# Minibinder variants against cell filamentation protein Fic

The target is cell filamentation protein Fic from Pseudomonadota.

Target sequence: MVRATGETAQWTLGKITAVRELVEHTAAYVRRVAPKQYSRELIDLIFVQPYCRIENVVEAGIAKRQTASTYLHTLVNAGVLREKPIGLNKLFLNSRFLTVLTQESNQFKKFGAVANVRARRGK

Starting minibinder: SRRRRRLRRYLAVAIKAAERARAEGDDDLLFFAMDLVIEYFRRRLRRGDDDDDDERMRAVLREVEDLRRRLARGEMGREETVRAFRRALARLLQ

Predicted complex (target, then binder):
């Protein structure tokens, strides 16, 4: 649990609920747009903390390195994660999760941008 | 204030990442923790917010940038860097 969620009991409960809602929203979205790469284990992994690496996916027993890389890049392409070049290696940032943990509000942006992106492409 | 609370929560995430980096022997995670703070401070200071914390934030930003350089050059070890990082951020958590 990130330390920010321990500031008050009310904030802690509200943030826990918001994170759980974000997890389920993210799972539903990934299952829809990337069903071949979706697993509950992968979704849970990217919500342990707001960043992860390919090694974390491998160490969790989810996939070997090449497949783990494909999973995380699929999530980047879907807009779930962002690549962050740190030193010689990359981290994959779960930006909605980081935002929920750090902002005052318990709201988060939905993945409705997929529909907007399709409409934009048709123009 | 809301901005003060947001700062504290952001720093808490960075400190937790740094502590995990120490526990796991993970220098890349430590660089990430420092870059979280560097990027946040640069963004906040660039916006020109008239905040009482700006002078302290600039001082801490310079210090964290120096820690990052020294870790990258091998001039500091991971444990020493985490301790210095936490001390620098503590000045803003008062």
């Amino acid at each position: 649990m990130v330390r920010a969620t321990g500031e008050t009991a009310q904030w802690t409960l509200g943030k826990i609920t918001a994170v759980r809602e974000l997890v389920e929203h993210t799972a539903a979205y990934v299952r829809r747009v990337a069903p071949k790469q979706y697993s509950r284990e992968l979704i849970d992994l990217i919500f342990v903390q707001p960043y992860c690496r390919i090694e974390n996916v491998v160490e969790a027993g989810i996939a070997k390195r090449q497949t783990a890389s494909t999973y995380l890049h699929t999530l980047v392409n879907a807009g779930v994660l962002r690549e962050k070049p740190i030193g010689l290696n990359k981290l994959f940032l779960n930006s909605r999760f980081l935002t929920v943990l750090t902002q005052e509000s318990n709201q988060f942006k939905k993945f409705g941008a997929v529909a907007n992106v399709r409409a934009r492409r048709g123009k | 204030s809301r901005r003060r609370r947001r700062l504290r929560r952001y720093l808490a995430v960075a400190i937790k990442a740094a502590e995990r980096a120490r526990a796991e022997g993970d220098d890349d995670l430590l660089f990430f923790a420092m870059d979280l703070v560097i990027e946040y401070f640069r963004r906040r200071l660039r916006r020109g917010d008239d905040d009482d914390d700006d002078e302290r934030m600039r001082a801490v930003l310079r210090e964290v940038e120096d820690l990052r350089r020294r870790l990258a050059r091998g001039e500091m070890g991971r444990e020493e860097t985490v301790r210095a990082f936490r001390r620098a951020l503590a000045r803003l958590l008062q």

All structures and binding outcomes described here are computed predictions, and none has been measured.

## Variant 1

Arg20→Ile, Asp28→Tyr and Leu29→Val together rank lower than the starting binder, which remains the working design. There, Arg20 hydrogen-bonds to target Gln49, Asp28 hydrogen-bonds to target Asn89, and Leu29 rests against target Tyr51. The variant has no reliable pose, so its contacts cannot be read and no single mutation can be blamed.

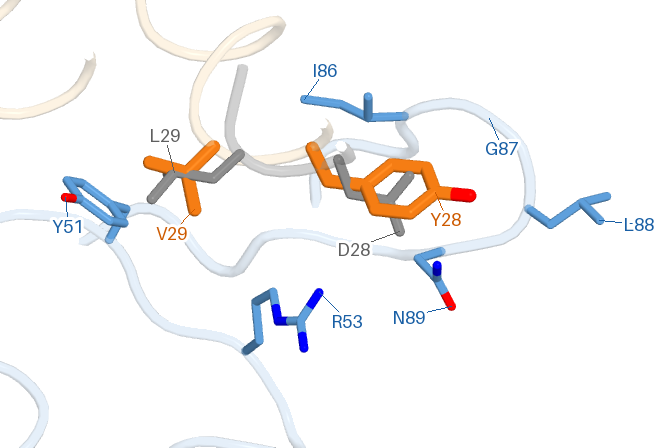
Asp28→Tyr and Leu29→Val near target Tyr51, Ile86 and Asn89, with old side chains gray, new ones orange and target residues blue. Throughout, dashed lines are the polar contacts of just the one model drawn; the description keeps to bonds found in a majority of the models.

## Variant 2

With Ala17→Tyr, Asp26→Leu and Glu39→Gly, the binder ranks lower. Ala17 lies against target Tyr51, while Asp26 and Glu39 form salt bridges with target Arg53 and Lys84. No dependable pose emerges. Lost charge pairing, crowding at position 17 and a helix loosened by glycine are all possible causes.

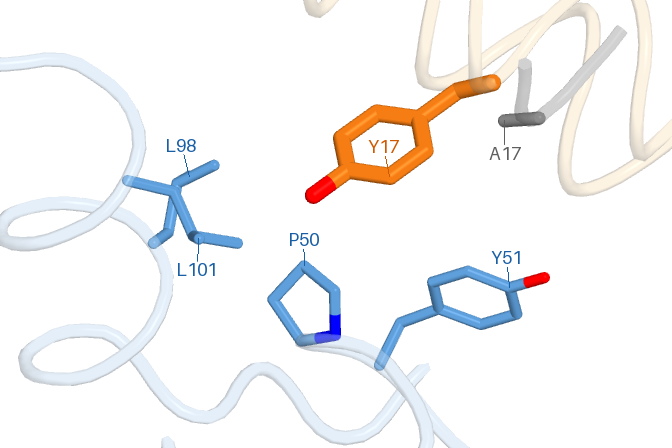
Ala17→Tyr beside target Pro50, Tyr51, Leu98 and Leu101.

## Variant 3

Leu36→Asp ranks lower. The leucine, on the binder's second helix, only grazes target Leu98, yet the variant's placement is uncertain. A carboxylate may be costly to bury beside a hydrophobic surface, and aspartate also suits helices poorly.

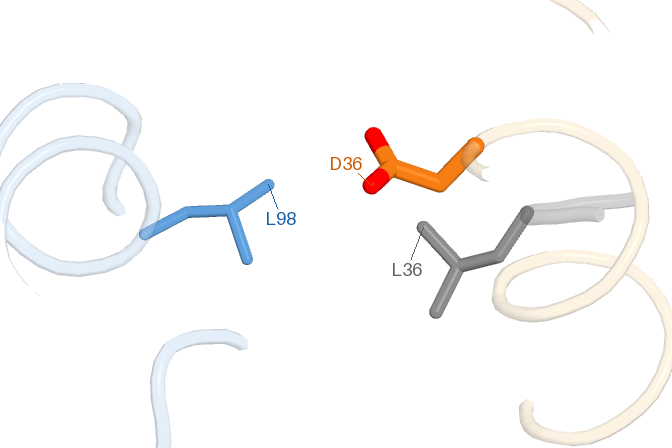
Leu36→Asp near target Leu98.

## Variant 4

Tyr10→Lys also ranks lower. From the binder's first helix, the tyrosine leans on Thr102 in a target helix. With lysine there is no trustworthy pose, perhaps because a flexible, charged chain cannot replace the ring's broad packing surface.

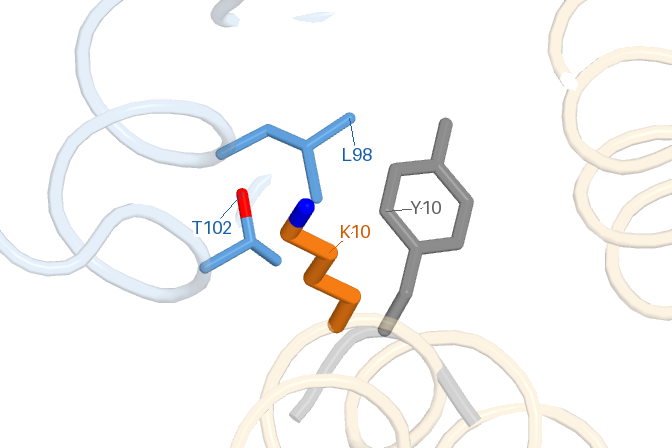
Tyr10→Lys near target Leu98 and Thr102, with the variant laid onto the earlier design's pose.

## Variant 5

Arg6→Glu ranks far higher and becomes the working design. The arginine only brushes target Thr102 and Gln103. Glutamate settles against the target loop at Gln103 and Glu104 and hydrogen-bonds to the Glu104 backbone, although binder Arg9 loses its bond to the Gln103 backbone.

An acid beside an acid looks unpromising, but a backbone NH can donate a hydrogen bond whatever its side chain's charge. Glutamate may also ease repulsion within the binder's arginine-rich first helix.

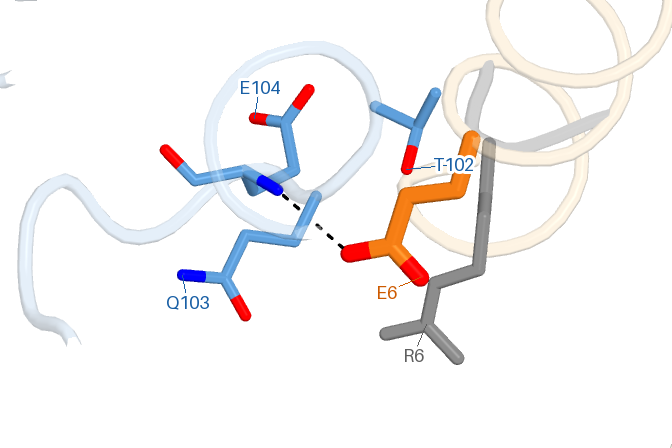
Arg6→Glu beside target Thr102, Gln103 and Glu104.

## Variant 6

Glu39→Phe ranks far lower than the new working design. Glu39 now forms salt bridges with both Arg82 and Lys84 on a target strand, whereas phenylalanine hardly reaches Arg82. Binder Arg9 also leaves target Trp11. Binder Asp28 gains backbone hydrogen bonds to target Leu88 and Asn89, but these apparently cannot make up for the lost charge pairing.

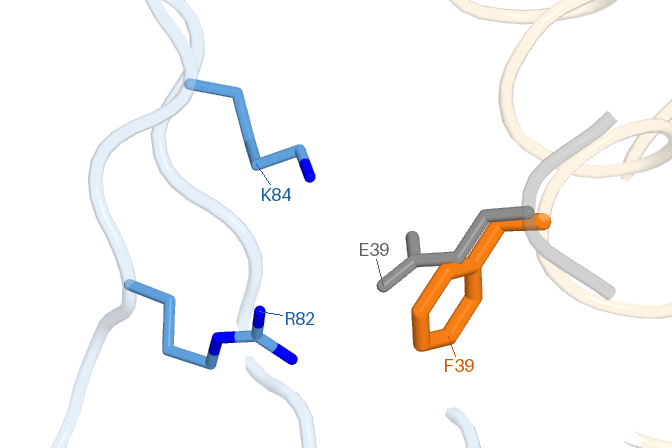
Glu39→Phe facing target Arg82 and Lys84.

## Variant 7

The binder ranks far lower with Phe32→Glu. This ring on the second helix nestles among target Tyr51, Lys84, Ile86 and Leu91, and without it the pose is unresolved. Despite the nearby lysine, the patch is largely hydrophobic and probably accommodates a charge badly.

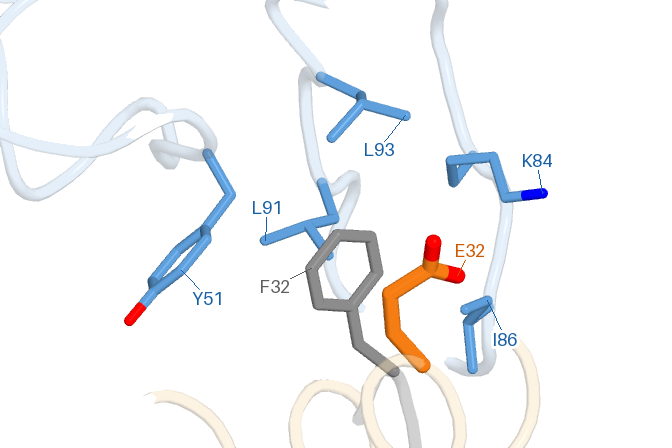
Phe32→Glu among target Tyr51, Lys84, Ile86, Leu91 and Leu93.

## Variant 8

Combining Ala17→Phe, Arg20→Ile and Asp26→Gln ranks far lower. In the working design, Ala17 meets target Tyr51, Arg20 only skims target Gln49 and Tyr51, and Asp26 pairs with target Arg53. The variant yields no credible pose. Added bulk or lost charge could be responsible, but the effects are not separated.

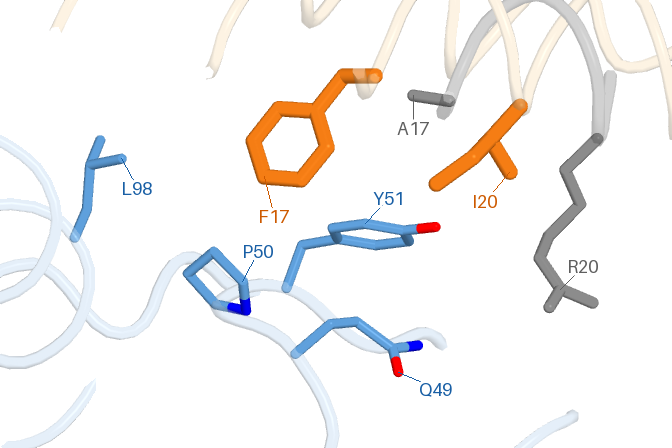
Ala17→Phe and Arg20→Ile near target Gln49, Pro50, Tyr51 and Leu98.

## Variant 9

On its own, Arg20→Ile ranks far lower. Both side chains make only glancing contact with target Gln49 and Tyr51, so the contacts do not explain the drop. The result does show that variant 8 could have fallen without any harm from its other mutations.

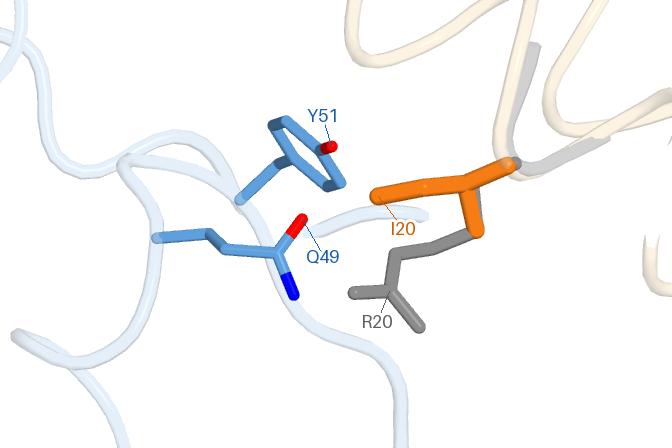
Arg20→Ile beside target Gln49 and Tyr51.

## Variant 10

Asp35→Val ranks far lower. Neither residue does more than graze target Ile86, but binder Glu39, a helical turn away, loses its salt bridge to target Arg82. The β-branched valine may disturb the helix, or removing the acid may weaken attraction to this basic strand.

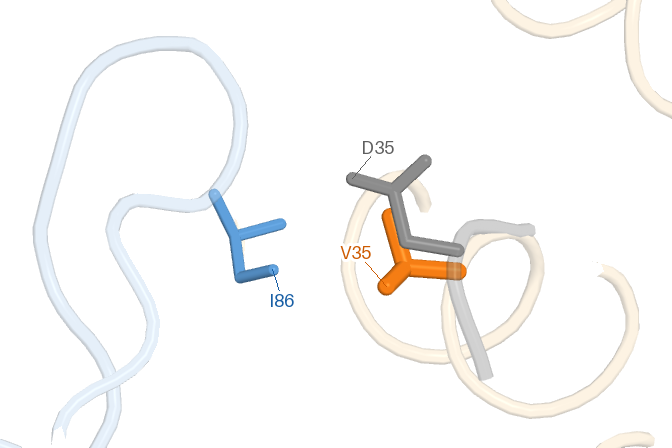
Asp35→Val near target Ile86.

## Variant 11

Asp26→Ser leaves the binder ranked lower. In the loop between its first two helices, the salt bridge to target Arg53 becomes a hydrogen bond, and binder Glu24 takes up a salt bridge with that arginine. The rearrangement seems an incomplete substitute for an acid at position 26.

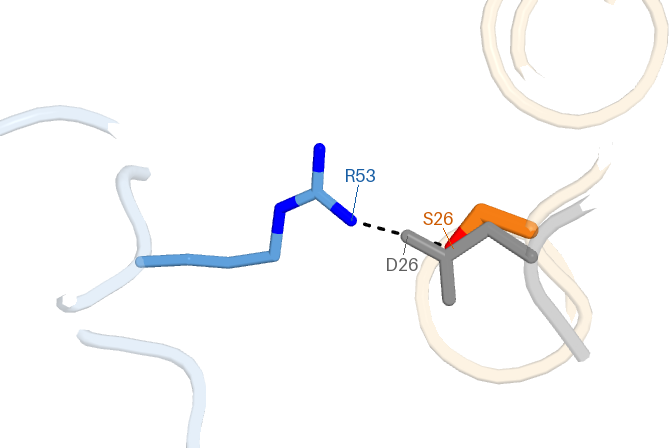
Asp26→Ser beside target Arg53.

## Variant 12

Ala17→Leu, Leu29→Trp and Phe32→Ser together rank far lower. Leu17 and Trp29 keep contact with target Tyr51, and the tryptophan also reaches target Arg53 and Leu91. Ser32, however, scarcely meets target Ile86 and Leu91, the pose shifts, and binder Asp28 comes away from target Ile86. Losing the Phe32 ring is a plausible cause, consistent with variant 7, though it is not isolated here.

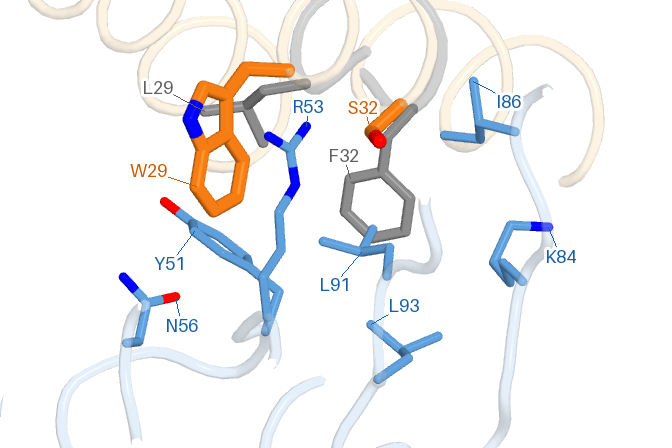
Leu29→Trp and Phe32→Ser near target Tyr51, Arg53, Ile86 and Leu91.

## Variant 13

Arg20→Glu ranks higher and joins Glu6 in the working design. Where arginine makes only slight contact, glutamate hydrogen-bonds to target Tyr51. Binder Glu24 gains a salt bridge to target Arg53 and binder Leu29 reaches target Leu91, while binder Arg9 leaves target Trp11. With the isoleucine result, this suggests a polar site that rewards a hydrogen-bond acceptor, perhaps helped by the positive charge of target Arg53.

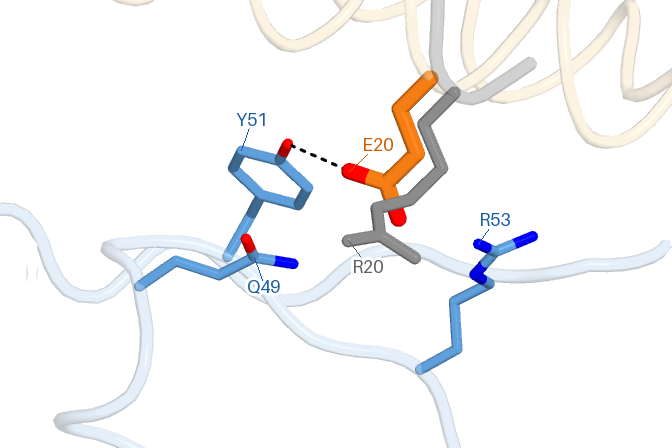
Arg20→Glu near target Gln49, Tyr51 and Arg53.

## Variant 14

The combination of Arg5→Lys, Tyr10→Phe and Ala17→Ile ranks lower. Lys5 lacks the arginine's salt bridge to target Glu104. Phe10 keeps target Thr102 but loses target Leu98, as does binder Val13, while Ile17 stays on target Tyr51.

Elsewhere, binder Arg9 regains the target Gln103 backbone and binder Leu36 meets target Leu93, but the Glu24 and Leu29 contacts gained in variant 13 disappear. These modest substitutions may collectively unseat the first helix.

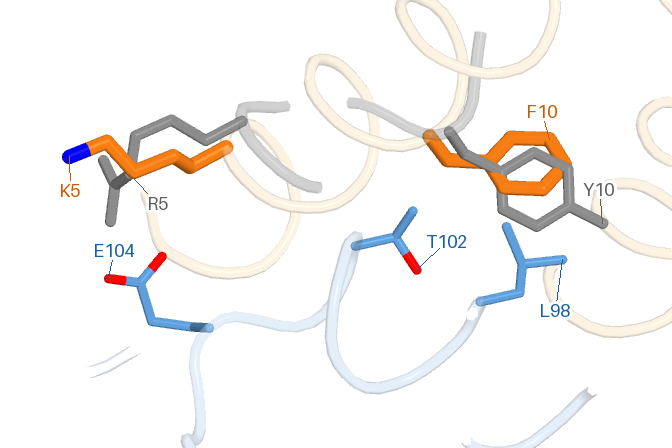
Tyr10→Phe and Arg5→Lys beside target Leu98, Thr102 and Glu104.

## Variant 15

Glu6→Tyr ranks far lower. Glu6 packs along target Gln103 and Glu104 and bonds to the latter's backbone, whereas the tyrosine variant cannot be placed reliably. The loop seems to suit a slender hydrogen-bond acceptor better than a bulky ring.

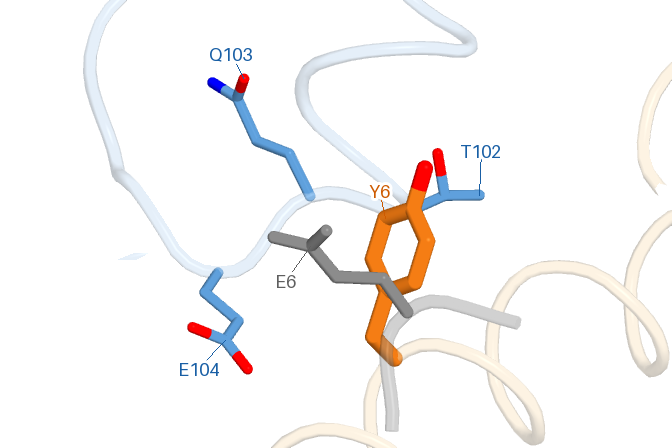
Glu6→Tyr beside target Thr102, Gln103 and Glu104.

## Variant 16

With Glu6→Pro, Tyr10→Phe and Asp28→Glu, the design ranks far lower. The mutations alter the binder's contacts with the target's Glu104 loop, its Leu98 and Thr102 helix, and its Ile86 and Asn89 region, where Asp28 bonds to the Asn89 backbone. No convincing pose remains. Proline lacks the carboxylate and can distort a helix, but its share of the loss is unknown.

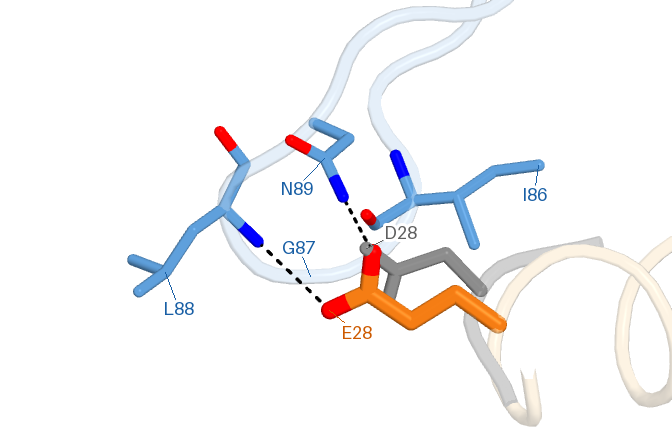
Asp28→Glu near target Ile86, Gly87, Leu88 and Asn89.

## Variant 17

Glu20→Asp, Phe32→Tyr and Glu39→Asn rank far lower as a set. Asp20 keeps the hydrogen bond to target Tyr51, and Tyr32 retains the ring's packing except at target Lys84. Asn39 makes no lasting target contact, giving up the salt bridges to Arg82 and Lys84, and distant binder Glu6 loses its hold on the target loop. Neutralizing position 39 probably contributes, as in variant 6, though the other mutations may too.

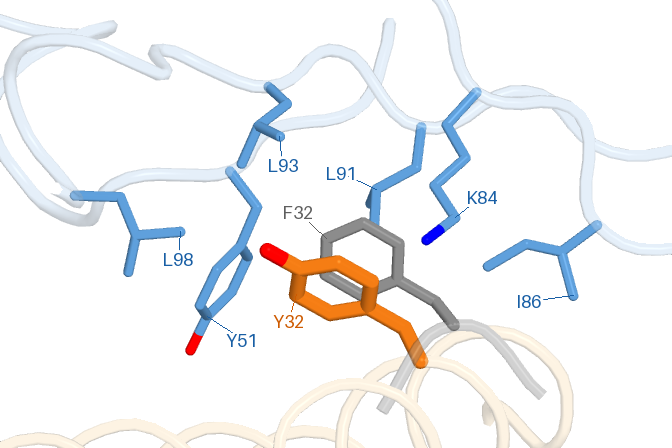
Phe32→Tyr among target Tyr51, Lys84, Ile86, Leu91, Leu93 and Leu98.

## Variant 18

Phe31→Leu, Arg46→Ala and Leu92→Val together rank higher, and all three enter the working design. Leucine at position 31 lies against target Ile86, as phenylalanine did. Positions 46 and 92, in the binder's second and fourth helices, have no persistent target contact before or after. Binder Glu24 loses target Arg53, and binder Leu29 loses target Leu91. The contacts do not account for the gain, and no single mutation can be credited.

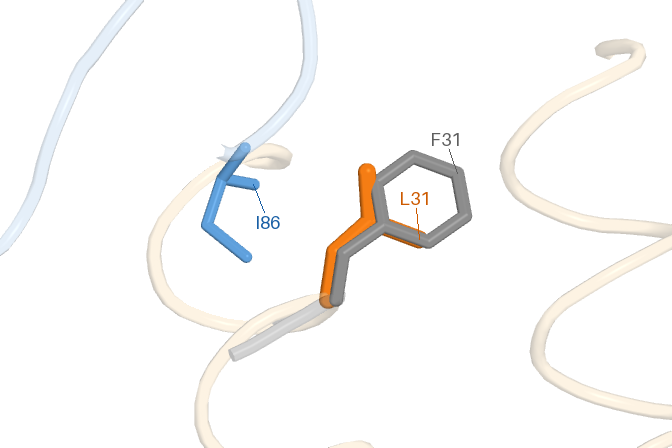
Phe31→Leu beside target Ile86.

## Variant 19

Glu6→Pro, Phe32→Leu and Leu36→Arg leave the binder ranked far lower. They remove the acid that bonds to the target Glu104 backbone, shrink the side chain among target Tyr51, Ile86 and Leu91, and put a charge where leucine meets target Leu93. Any of these could explain why the pose is undetermined.

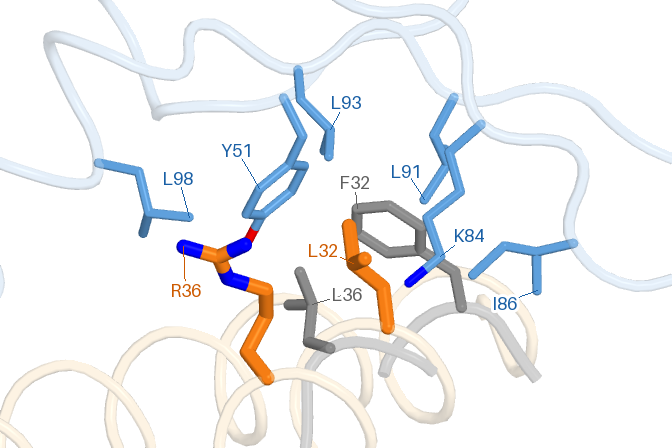
Phe32→Leu and Leu36→Arg near target Tyr51, Ile86, Leu91, Leu93 and Leu98.

## The resulting design

Variant 18 is the best overall, carrying Arg6→Glu, Arg20→Glu, Phe31→Leu, Arg46→Ala and Leu92→Val. It ranks far higher than the starting binder, and its interface is predicted with confidence.

Final sequence: SRRRRELRRYLAVAIKAAEEARAEGDDDLLLFAMDLVIEYFRRRLARGDDDDDDERMRAVLREVEDLRRRLARGEMGREETVRAFRRALARVLQ

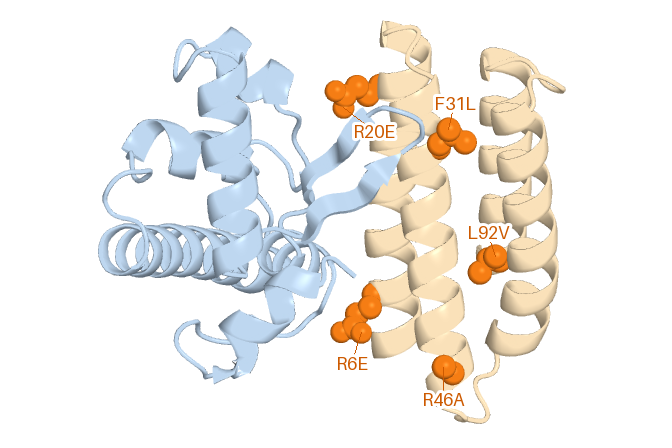
The whole final complex, with the target pale blue, the binder pale orange and side chains that differ from the start as orange spheres.

## What this target wants

The predictions favor a hydrophobic center bordered by well-placed charges. Binder Phe32 sits among target Tyr51, Ile86 and Leu91, flanked by nonpolar Ala17, Leu29, Leu31 and Leu36. Binder Tyr10 and Val13 cover target Leu98, with the tyrosine also on Thr102.

Around this center, the predictions favor acids: binder Glu6 for the target Glu104 backbone, Glu20 for Tyr51, Asp26 for Arg53, and Glu39 for Arg82 and Lys84. Binder Asp35 is also preferred over valine, despite little direct contact. Binder Asp28 bonds to target Asn89, and Arg5 and Arg9 pair with target Glu104, though these positions were never changed alone.

The predictions disfavor the charges tried at binder positions 10, 32 and 36, and the neutral replacements tried at 6, 20, 26, 35 and 39. Larger residues at 17 and proline at 6 appear only in lower-ranking combinations, so the case against them is less certain.